Engineer: The target is a HEAT repeat domain-containing protein from a marine sediment metagenome, possibly just one domain of it: MAENKDVEGLIGVLIHNKNKHIVKRAIFALGEIKDKKAVEPLIEVGLKSGLITIRSAAIRALGDIGSNEAVKPLTMLMNDEKEKLNVREEISEVLGKIASEEVVTSLIAALG

The starting binder is a nanobody, numbered sequentially along its chain: QVQLVESGGGLVQAGGSLRLSCAASRSDIDIRPMGWYRQAPGKQRELVADILALGSTLYADSVKGRFTIARDNAKNTAYLQMNSLKPEDTAVYYCNAREYYDTDIDLWGQGTQVTVSS

Computed backbone of the complex, before any changes:
Amino acid sequence: MAENKDVEGLIGVLIHNKNKHIVKRAIFALGEIKDKKAVEPLIEVGLKSGLITIRSAAIRALGDIGSNEAVKPLTMLMNDEKEKLNVREEISEVLGKIASEEVVTSLIAALG
Amino acid sequence: QVQLVESGGGLVQAGGSLRLSCAASRSDIDIRPMGWYRQAPGKQRELVADILALGSTLYADSVKGRFTIARDNAKNTAYLQMNSLKPEDTAVYYCNAREYYDTDIDLWGQGTQVTVSS
């Protein structure tokens, strides 16, 4: 209950707050909480930000959450030639993290 | 230039319902967050509900379970269904939207009055 309210509040900050420092801190917190409710807002608001620092924070938060829902949007951004090289490299690392976690999860399920 | 056209406000008795709508003047552009704010006399404007293009919604605690926001992406139009209205819901309701998430330029409607009598 309180944790769900905290997530919704942080998503509201991501959507509406105009102070980029505060927005970045909210993104970091969403990645730490790992609630999948944040995935779509991080994709839509964070990954599509015009500010490299916000895009990078969103990429890391999506990697921390680890949802497969992020794979397609991250892949599209990784292949965007207009995106900065260091950001594209960060996406590659995050995609590897998500893929590795999926493999481990599938193995655990199969062995269980 | 994109403008927001609001409709649906009015006077209603407590327990009643209203449906607000907000249409962007163009449907061929990418409007991302759409939402509703409200401002009662003497109070600060507060968020009521948001909806993102992909369908995620946020609601103020005071309206959860009573209000529902929806959008039609093809028409860049948002709808706020307000059920079980209370006198404390009385306010001017403003539609808000942005073409891009990182712009400092918000689009605001003119506001529509909602009055809930006891």

Where does it sit?

Analyst: On a helical surface where the target's I15, P41 and V45 lie among charged residues such as E40, E44 and K48. The binder's CDR2 covers much of that patch, framework residue Y37 hydrogen-bonds to the target's H16, and CDR3 reaches toward its K18 and G50. Every structure and outcome here is a computed prediction, untested by experiment.

Engineer: Take L52F with G55K, both in CDR2. The binder's L52 rests on the target's I15, P41, E44 and V45, while G55 grazes E40.

Analyst: Predicted binding is much weaker. The variant has no reliable pose, so neither substitution can be singled out. The starting sequence remains our working design, the one we build on and compare against.

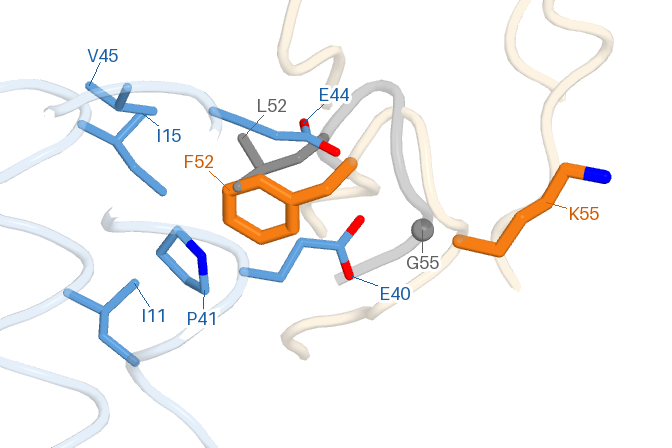
L52F and G55K near the target's I15, E40, P41 and E44, with old side chains gray, new ones orange and target residues blue. Only one of the repeated predictions is pictured each time, with dashes for its possible hydrogen bonds; the text follows the consensus of the predictions, so the two can differ.

Engineer: What about L52D, L58I, D104L and D106V? Besides L52's patch, L58 touches the target's E8, D104 hydrogen-bonds to K18 through its backbone, and D106 forms a salt bridge with K18.

Analyst: The predicted effect is strongly negative, and the placement is uncertain. Aspartate probably suits a greasy patch bordered by glutamate poorly, and valine cannot form the salt bridge.

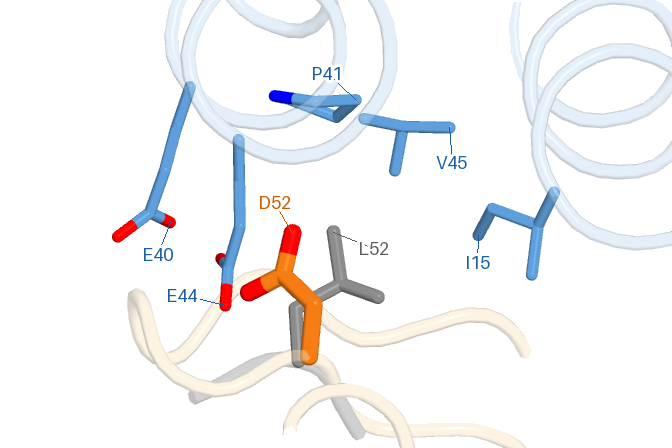
L52D overlaid on the earlier pose, near the target's I15, P41 and E44.

Engineer: Suppose L52F, on that same patch, comes with Y100F in CDR3, where the tyrosine has no lasting contact.

Analyst: That is predicted to diminish binding. No dependable pose emerges, leaving the cause open.

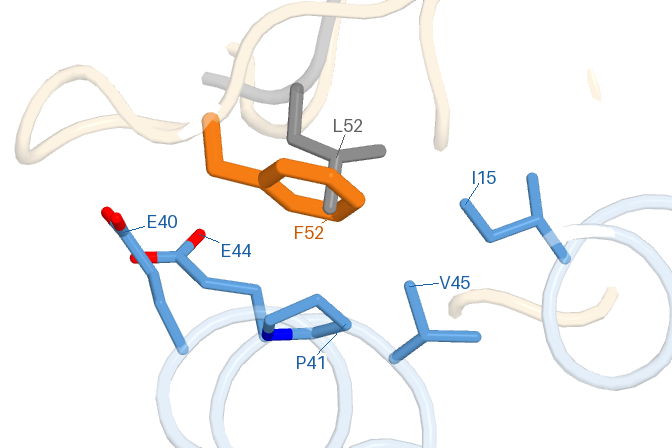
L52F beside the target's I15, P41, E44 and V45.

Engineer: And L52F with A53I? The backbone of A53 hydrogen-bonds to the target's E44.

Analyst: Predicted binding is weaker, without a trustworthy arrangement to explain why. The working design is unchanged.

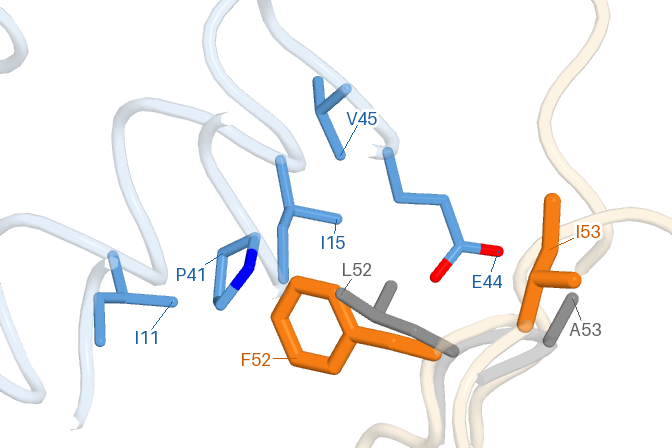
L52F and A53I overlaid on the earlier pose, near the target's I15 and E44.

Engineer: Consider L52F, L54R, S56T and Y100D. L54 packs against the target's E44 and bonds to it through its backbone. S56 hydrogen-bonds to E40 and touches P41, while Y100 has no stable partner.

Analyst: Predicted binding is stronger, and this becomes the working design. The pose shifts. F52 covers the target's I15, E40, P41 and E44, R54 moves its packing and backbone bond to E40, and T56 keeps the E40 bonds. D100 skims K48, while the binder's R98 gains packing against I15 and T103 engages V45. Arginine beside an acidic surface and aspartate near lysine plausibly help. Since the earlier F52 variants all lose ground, the ring's value seems to depend on its surroundings.

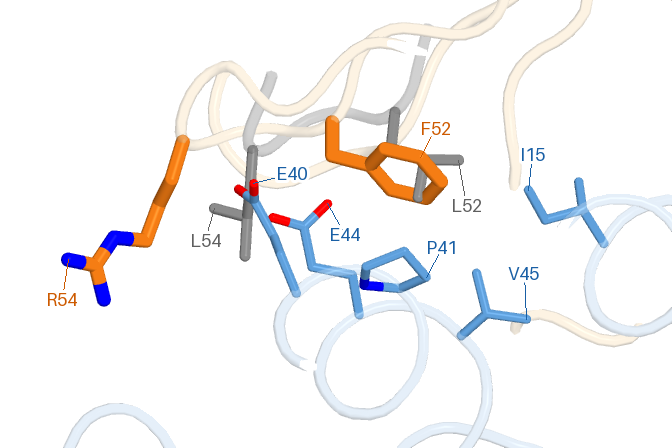
L52F and L54R near the target's I15, E40, P41 and E44.

Engineer: From there, how do A53V, G55S, R98Y and D102E fare? A53 bonds to the target's E44 and G55 brushes E40. R98 lies against I15 and bonds to its backbone, and D102 bonds to the backbone of G50.

Analyst: They are predicted to diminish binding sharply, and the binder cannot be placed with confidence. Losing arginine's long hydrogen-bonding arm may contribute.

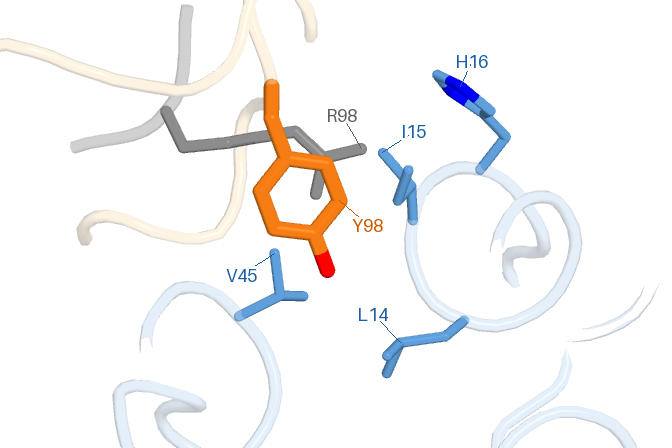
R98Y near the target's L14, I15, H16 and V45.

Engineer: Take F52I, R54N, T103M and D106W. F52 covers the central patch and R54 meets the target's E40. T103 hydrogen-bonds to the backbone of V45, K48 and S49, and D106 pairs with K18.

Analyst: Predicted binding is far weaker. With no clear pose, I can only suspect the loss of a ring, a hydroxyl and two charges from the interface.

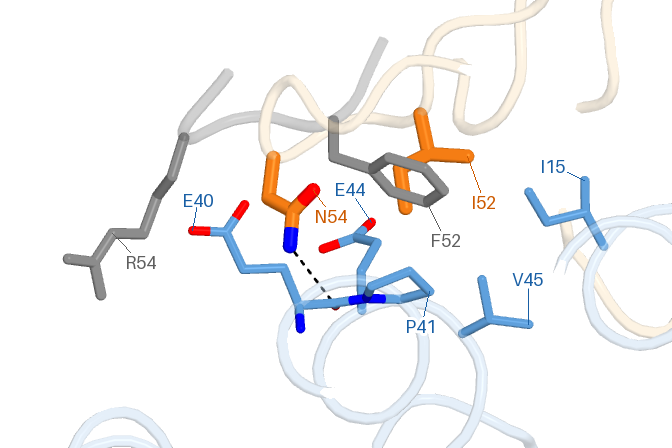
F52I and R54N near the target's I15, E40, P41 and E44.

Engineer: What of F52L, A53R, L58V and T103R? F52, A53 and T103 hold the contacts just described, and L58 leans on the target's E8 and I11.

Analyst: The predicted effect is negative. L52 no longer reaches E44, R53 bonds through its backbone to E40 instead, and V58 hardly meets E8 or I11. R103 has no steady partner, and the binder's D104 trades the target's K20 and S49 for K18. Smaller side chains at 52 and 58 probably cover less surface, and arginine apparently cannot stand in for threonine's close backbone bonds.

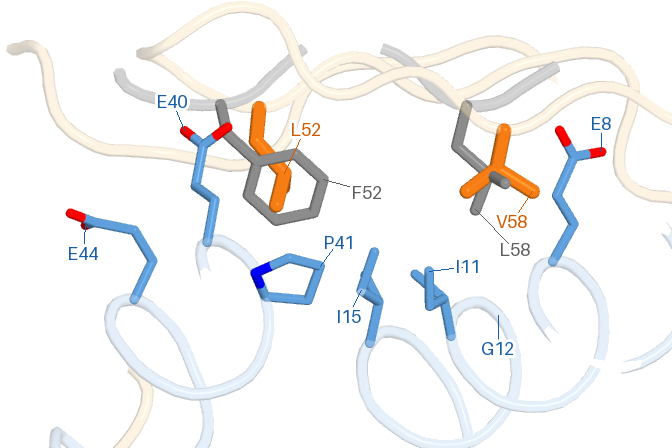
F52L and L58V near the target's E8, I11, I15 and P41.

Engineer: Consider G55L, T56I, R98F and D102L. G55 is just within reach of the target's E40, T56 hydrogen-bonds to it, and R98 and D102 bond to the backbone at I15 and G50.

Analyst: The predicted effect is heavily negative, and the pose is unresolved. Three hydrogen-bonding side chains become nonpolar, which could leave their target partners unsatisfied.

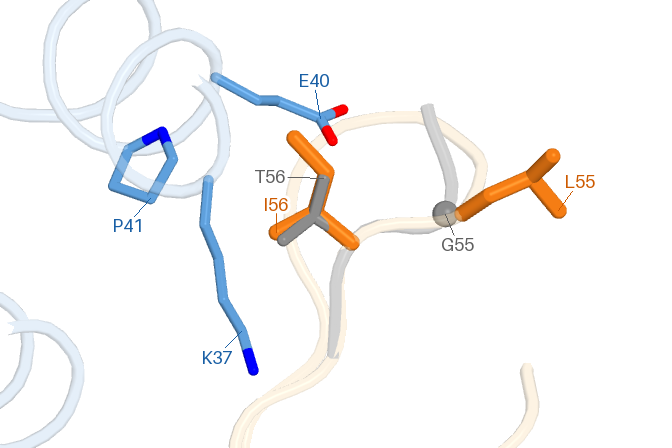
T56I and G55L overlaid on the earlier pose, near the target's K37, E40 and P41.

Engineer: How about F52V, A53H, R54Y and T56H? All four old residues contact the target's E40 or E44, and F52 also covers I15 and P41.

Analyst: Predicted binding is much weaker, with no credible placement. Valine offers less surface than phenylalanine, and three new rings may crowd the loop against the helix.

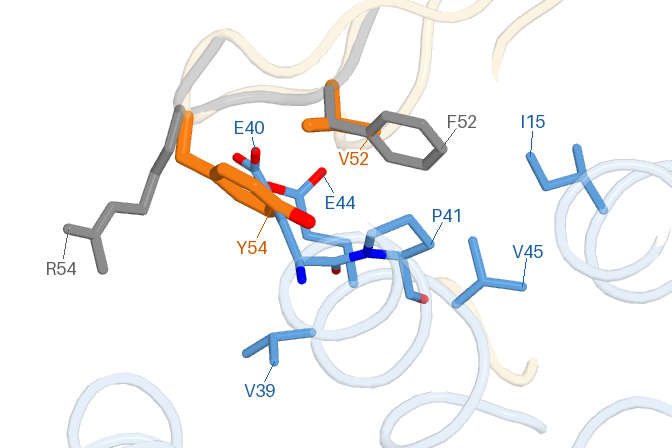
R54Y and F52V overlaid on the earlier pose, near the target's I15, E40 and E44.

Engineer: Take P33A, F52M, R98V and Y101I. P33 in CDR1 skims the target's E44 and V45, F52 and R98 both rest on I15, and Y101 grazes K48.

Analyst: These are predicted to diminish binding greatly. The geometry is uncertain, though altering both residues on I15 may loosen the center of the interface.

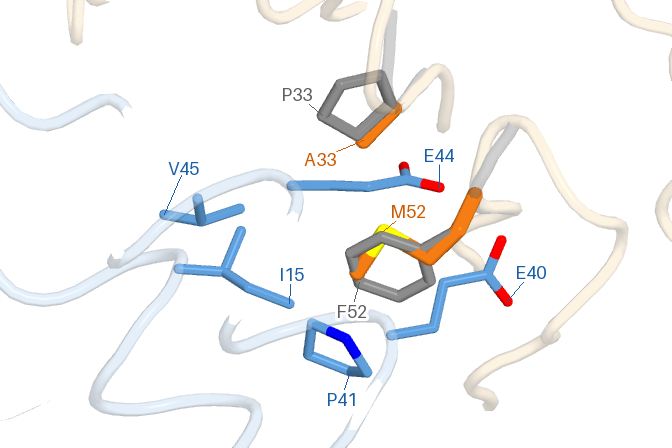
F52M and P33A overlaid on the earlier pose, near the target's I15, E44 and V45.

Engineer: And P33F, F52L, T56S and T103G? P33 and F52 sit at the central patch, T56 bonds to the target's E40, and T103 to the backbone around K48.

Analyst: Predicted binding is weaker, and no firm pose appears. Serine keeps a hydroxyl at 56, but glycine removes the one at 103, a possible cost.

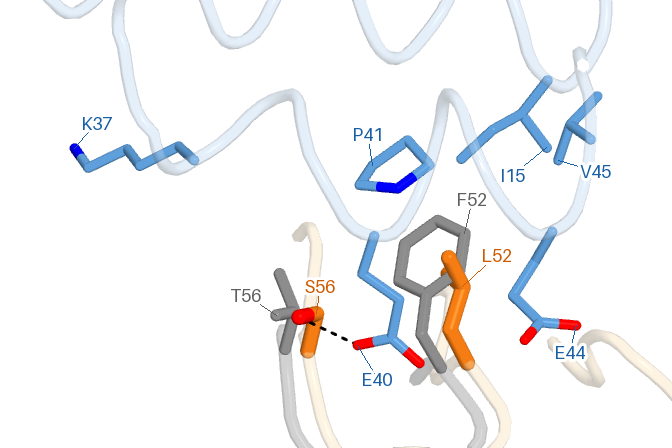
F52L and T56S near the target's I15, K37, E40 and P41.

Engineer: What about D100F with Y101A? Both old residues only brush the target's K48.

Analyst: The predicted effect is negative. F100 settles on the target's E44 and V45, but A101 makes no regular contact. The binder's D102 loses its bond to G50, and T103 leaves V45. The new packing may not make up for the missing tyrosine and rearranged loop, though the pair doesn't separate these effects.

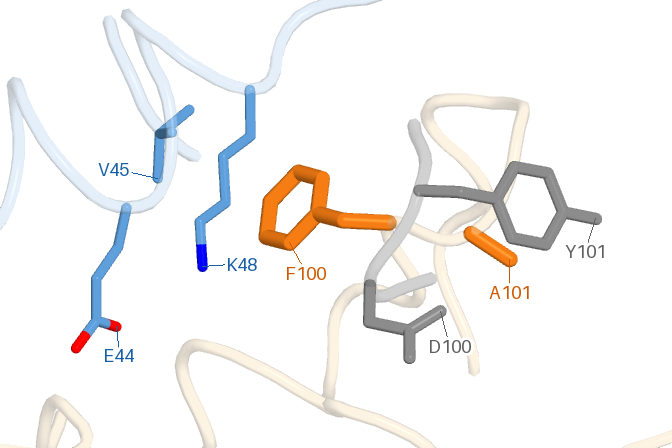
D100F and Y101A near the target's E44, V45 and K48.

Engineer: Consider F52L, L58V, T103R and D104A. The first three old residues meet the central patch, the target's E8 and I11, and the backbone around K48. D104 forms a salt bridge with K20 and hydrogen-bonds to S49 and G50.

Analyst: Predicted binding is far weaker, with no reliable docking. The earlier variant sharing those three substitutions, with A53R and an intact D104, falls less. That hints at a role for the aspartate without isolating it.

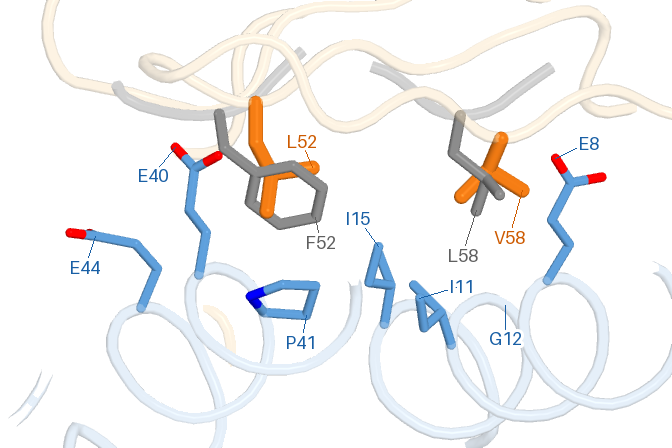
F52L and L58V near the target's E8, I11, I15 and P41.

Engineer: How do Y59A, D102Y, T103D and D106S fare? Y59 has no persistent target contact. D102 and T103 bond to the target's backbone, and D106 pairs with K18.

Analyst: The predicted effect is strongly negative, and the pose is doubtful. Aspartate normally cannot donate hydrogen bonds as threonine does, and serine gives up the charge pairing, so CDR3 may lose its hold.

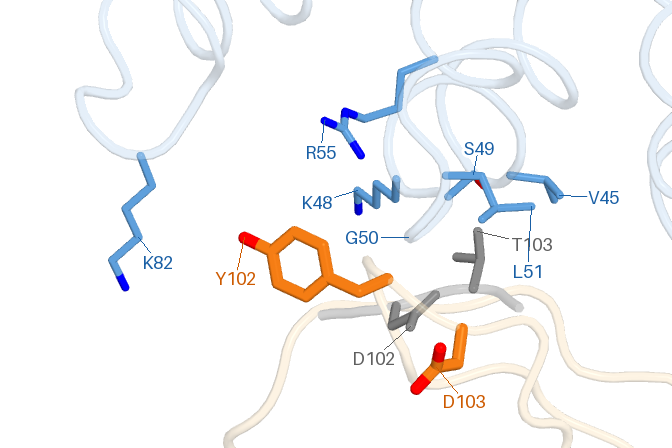
T103D and D102Y overlaid on the earlier pose, near the target's V45, K48, S49 and G50.

Engineer: Take P33V, F52L, A53T and D100Y. P33 grazes the target's E44 and V45, F52 spans I15, E40, P41 and E44, A53 bonds to E44, and D100 skims K48.

Analyst: That is predicted to diminish binding. V33 reaches I15, but L52 keeps only E40 and P41. T53 loses the backbone bond, Y100 still just brushes K48, and the binder's T103 lets go of V45. Thinner packing at the center is a plausible cause.

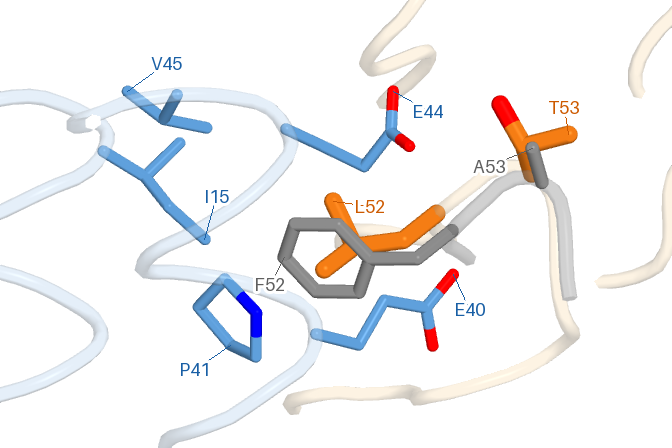
F52L and A53T near the target's I15, E40, P41 and E44.

Engineer: What about P33L, E99N, D100F and I105L? P33 lightly touches the target's E44 and V45, D100 lightly touches K48, and E99 and I105 have no lasting contacts.

Analyst: Predicted binding is much stronger, making this the working design. F100 lies across the target's I15, E44 and V45, L33 grazes I15, and N99 and L105 stay uninvolved. The binder's F52 adds V45 and R32 forms a salt bridge with E44. That comes despite losing A53's bond to E44, R98's packing on I15 and D102's bond to G50. Two rings probably bury the nonpolar patch better than one. Yet D100F loses ground when paired with Y101A, so the credit belongs to the combination.

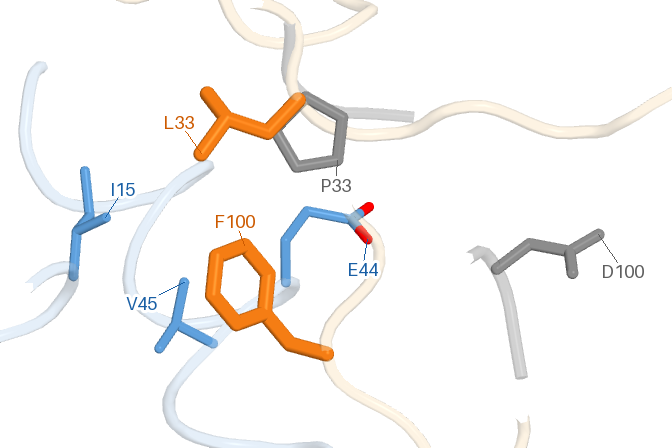
D100F and P33L near the target's I15, E44 and V45, with the earlier binder overlaid on the variant's pose.

Engineer: Consider I29V with A53I. I29 has no steady target contact, and A53's backbone now bonds to the target's E40.

Analyst: The pair is predicted to boost binding and joins the working design. V29 remains off the interface and I53 keeps the same bond, so the contacts don't explain the gain. A53I earlier accompanies a loss, which suggests that context matters here too.

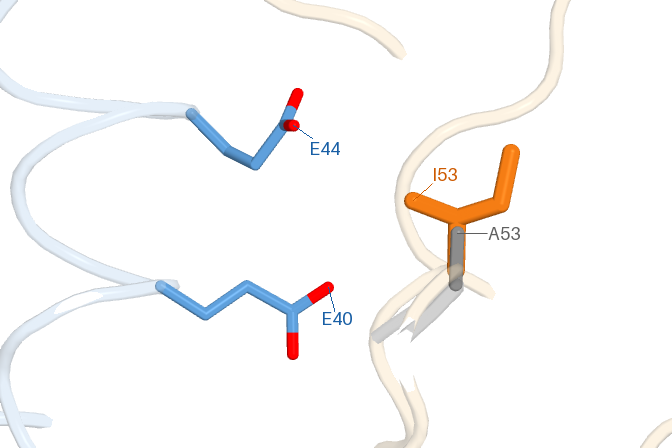
A53I near the target's E40 and E44.

Engineer: And F52L, I53Y, G55S and T57Q? F52 covers the target's I15, E40, P41, E44 and V45. I53 bonds to E40, G55 skims it, and T57's backbone bonds to K37.

Analyst: Predicted binding is far weaker. Y53 and S55 both bond to E40 through their backbones, but L52 gives up E44 and V45, and Q57 loses K37. The binder's Y37 also parts from the target's H16. Reduced central packing and lost peripheral bonds probably outweigh the added bond.

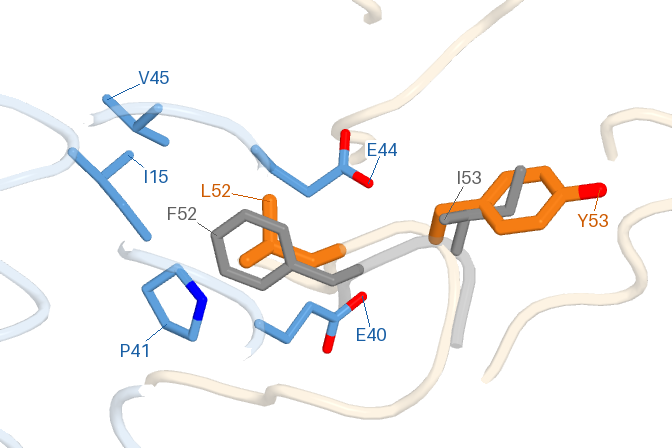
F52L and I53Y near the target's I15, E40, P41, E44 and V45.

Engineer: Which design comes out best overall?

Analyst: The one carrying I29V, P33L, L52F, A53I, L54R, S56T, E99N, D100F and I105L. Its predicted binding is much stronger than the starting design's, and its interface is modelled with confidence: QVQLVESGGGLVQAGGSLRLSCAASRSDVDIRLMGWYRQAPGKQRELVADIFIRGTTLYADSVKGRFTIARDNAKNTAYLQMNSLKPEDTAVYYCNARNFYDTDLDLWGQGTQVTVSS

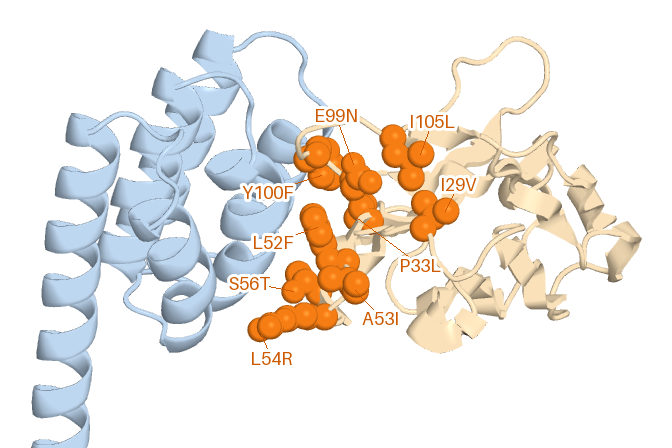
The whole final complex, with the target pale blue, the binder pale orange and side chains that differ from the start as orange spheres.

Engineer: So what does this target want from a binder?

Analyst: The predictions favor broad nonpolar cover over the target's I15, P41 and V45, supplied by phenylalanines at binder positions 52 and 100 and leucine at 33. Around that core, they favor partners for the acidic residues. The backbone at 53, 54 and 56 hydrogen-bonds to the target's E40, as does T56's hydroxyl. The binder's R32, R54 and K64 form salt bridges with E44, E69 and E8, respectively. At the edges, the binder's Y37 meets H16, T57 meets K37, L58 meets I11, R98 bonds to the backbone of I15, and Y101 rests on K48.

They disfavor giving up F52 once its neighbors accommodate it, replacing R98, or stripping the hydrogen-bonding groups at 56 and 103. Each of those changes comes bundled with others, so the predictions support keeping this combination more firmly than any single residue.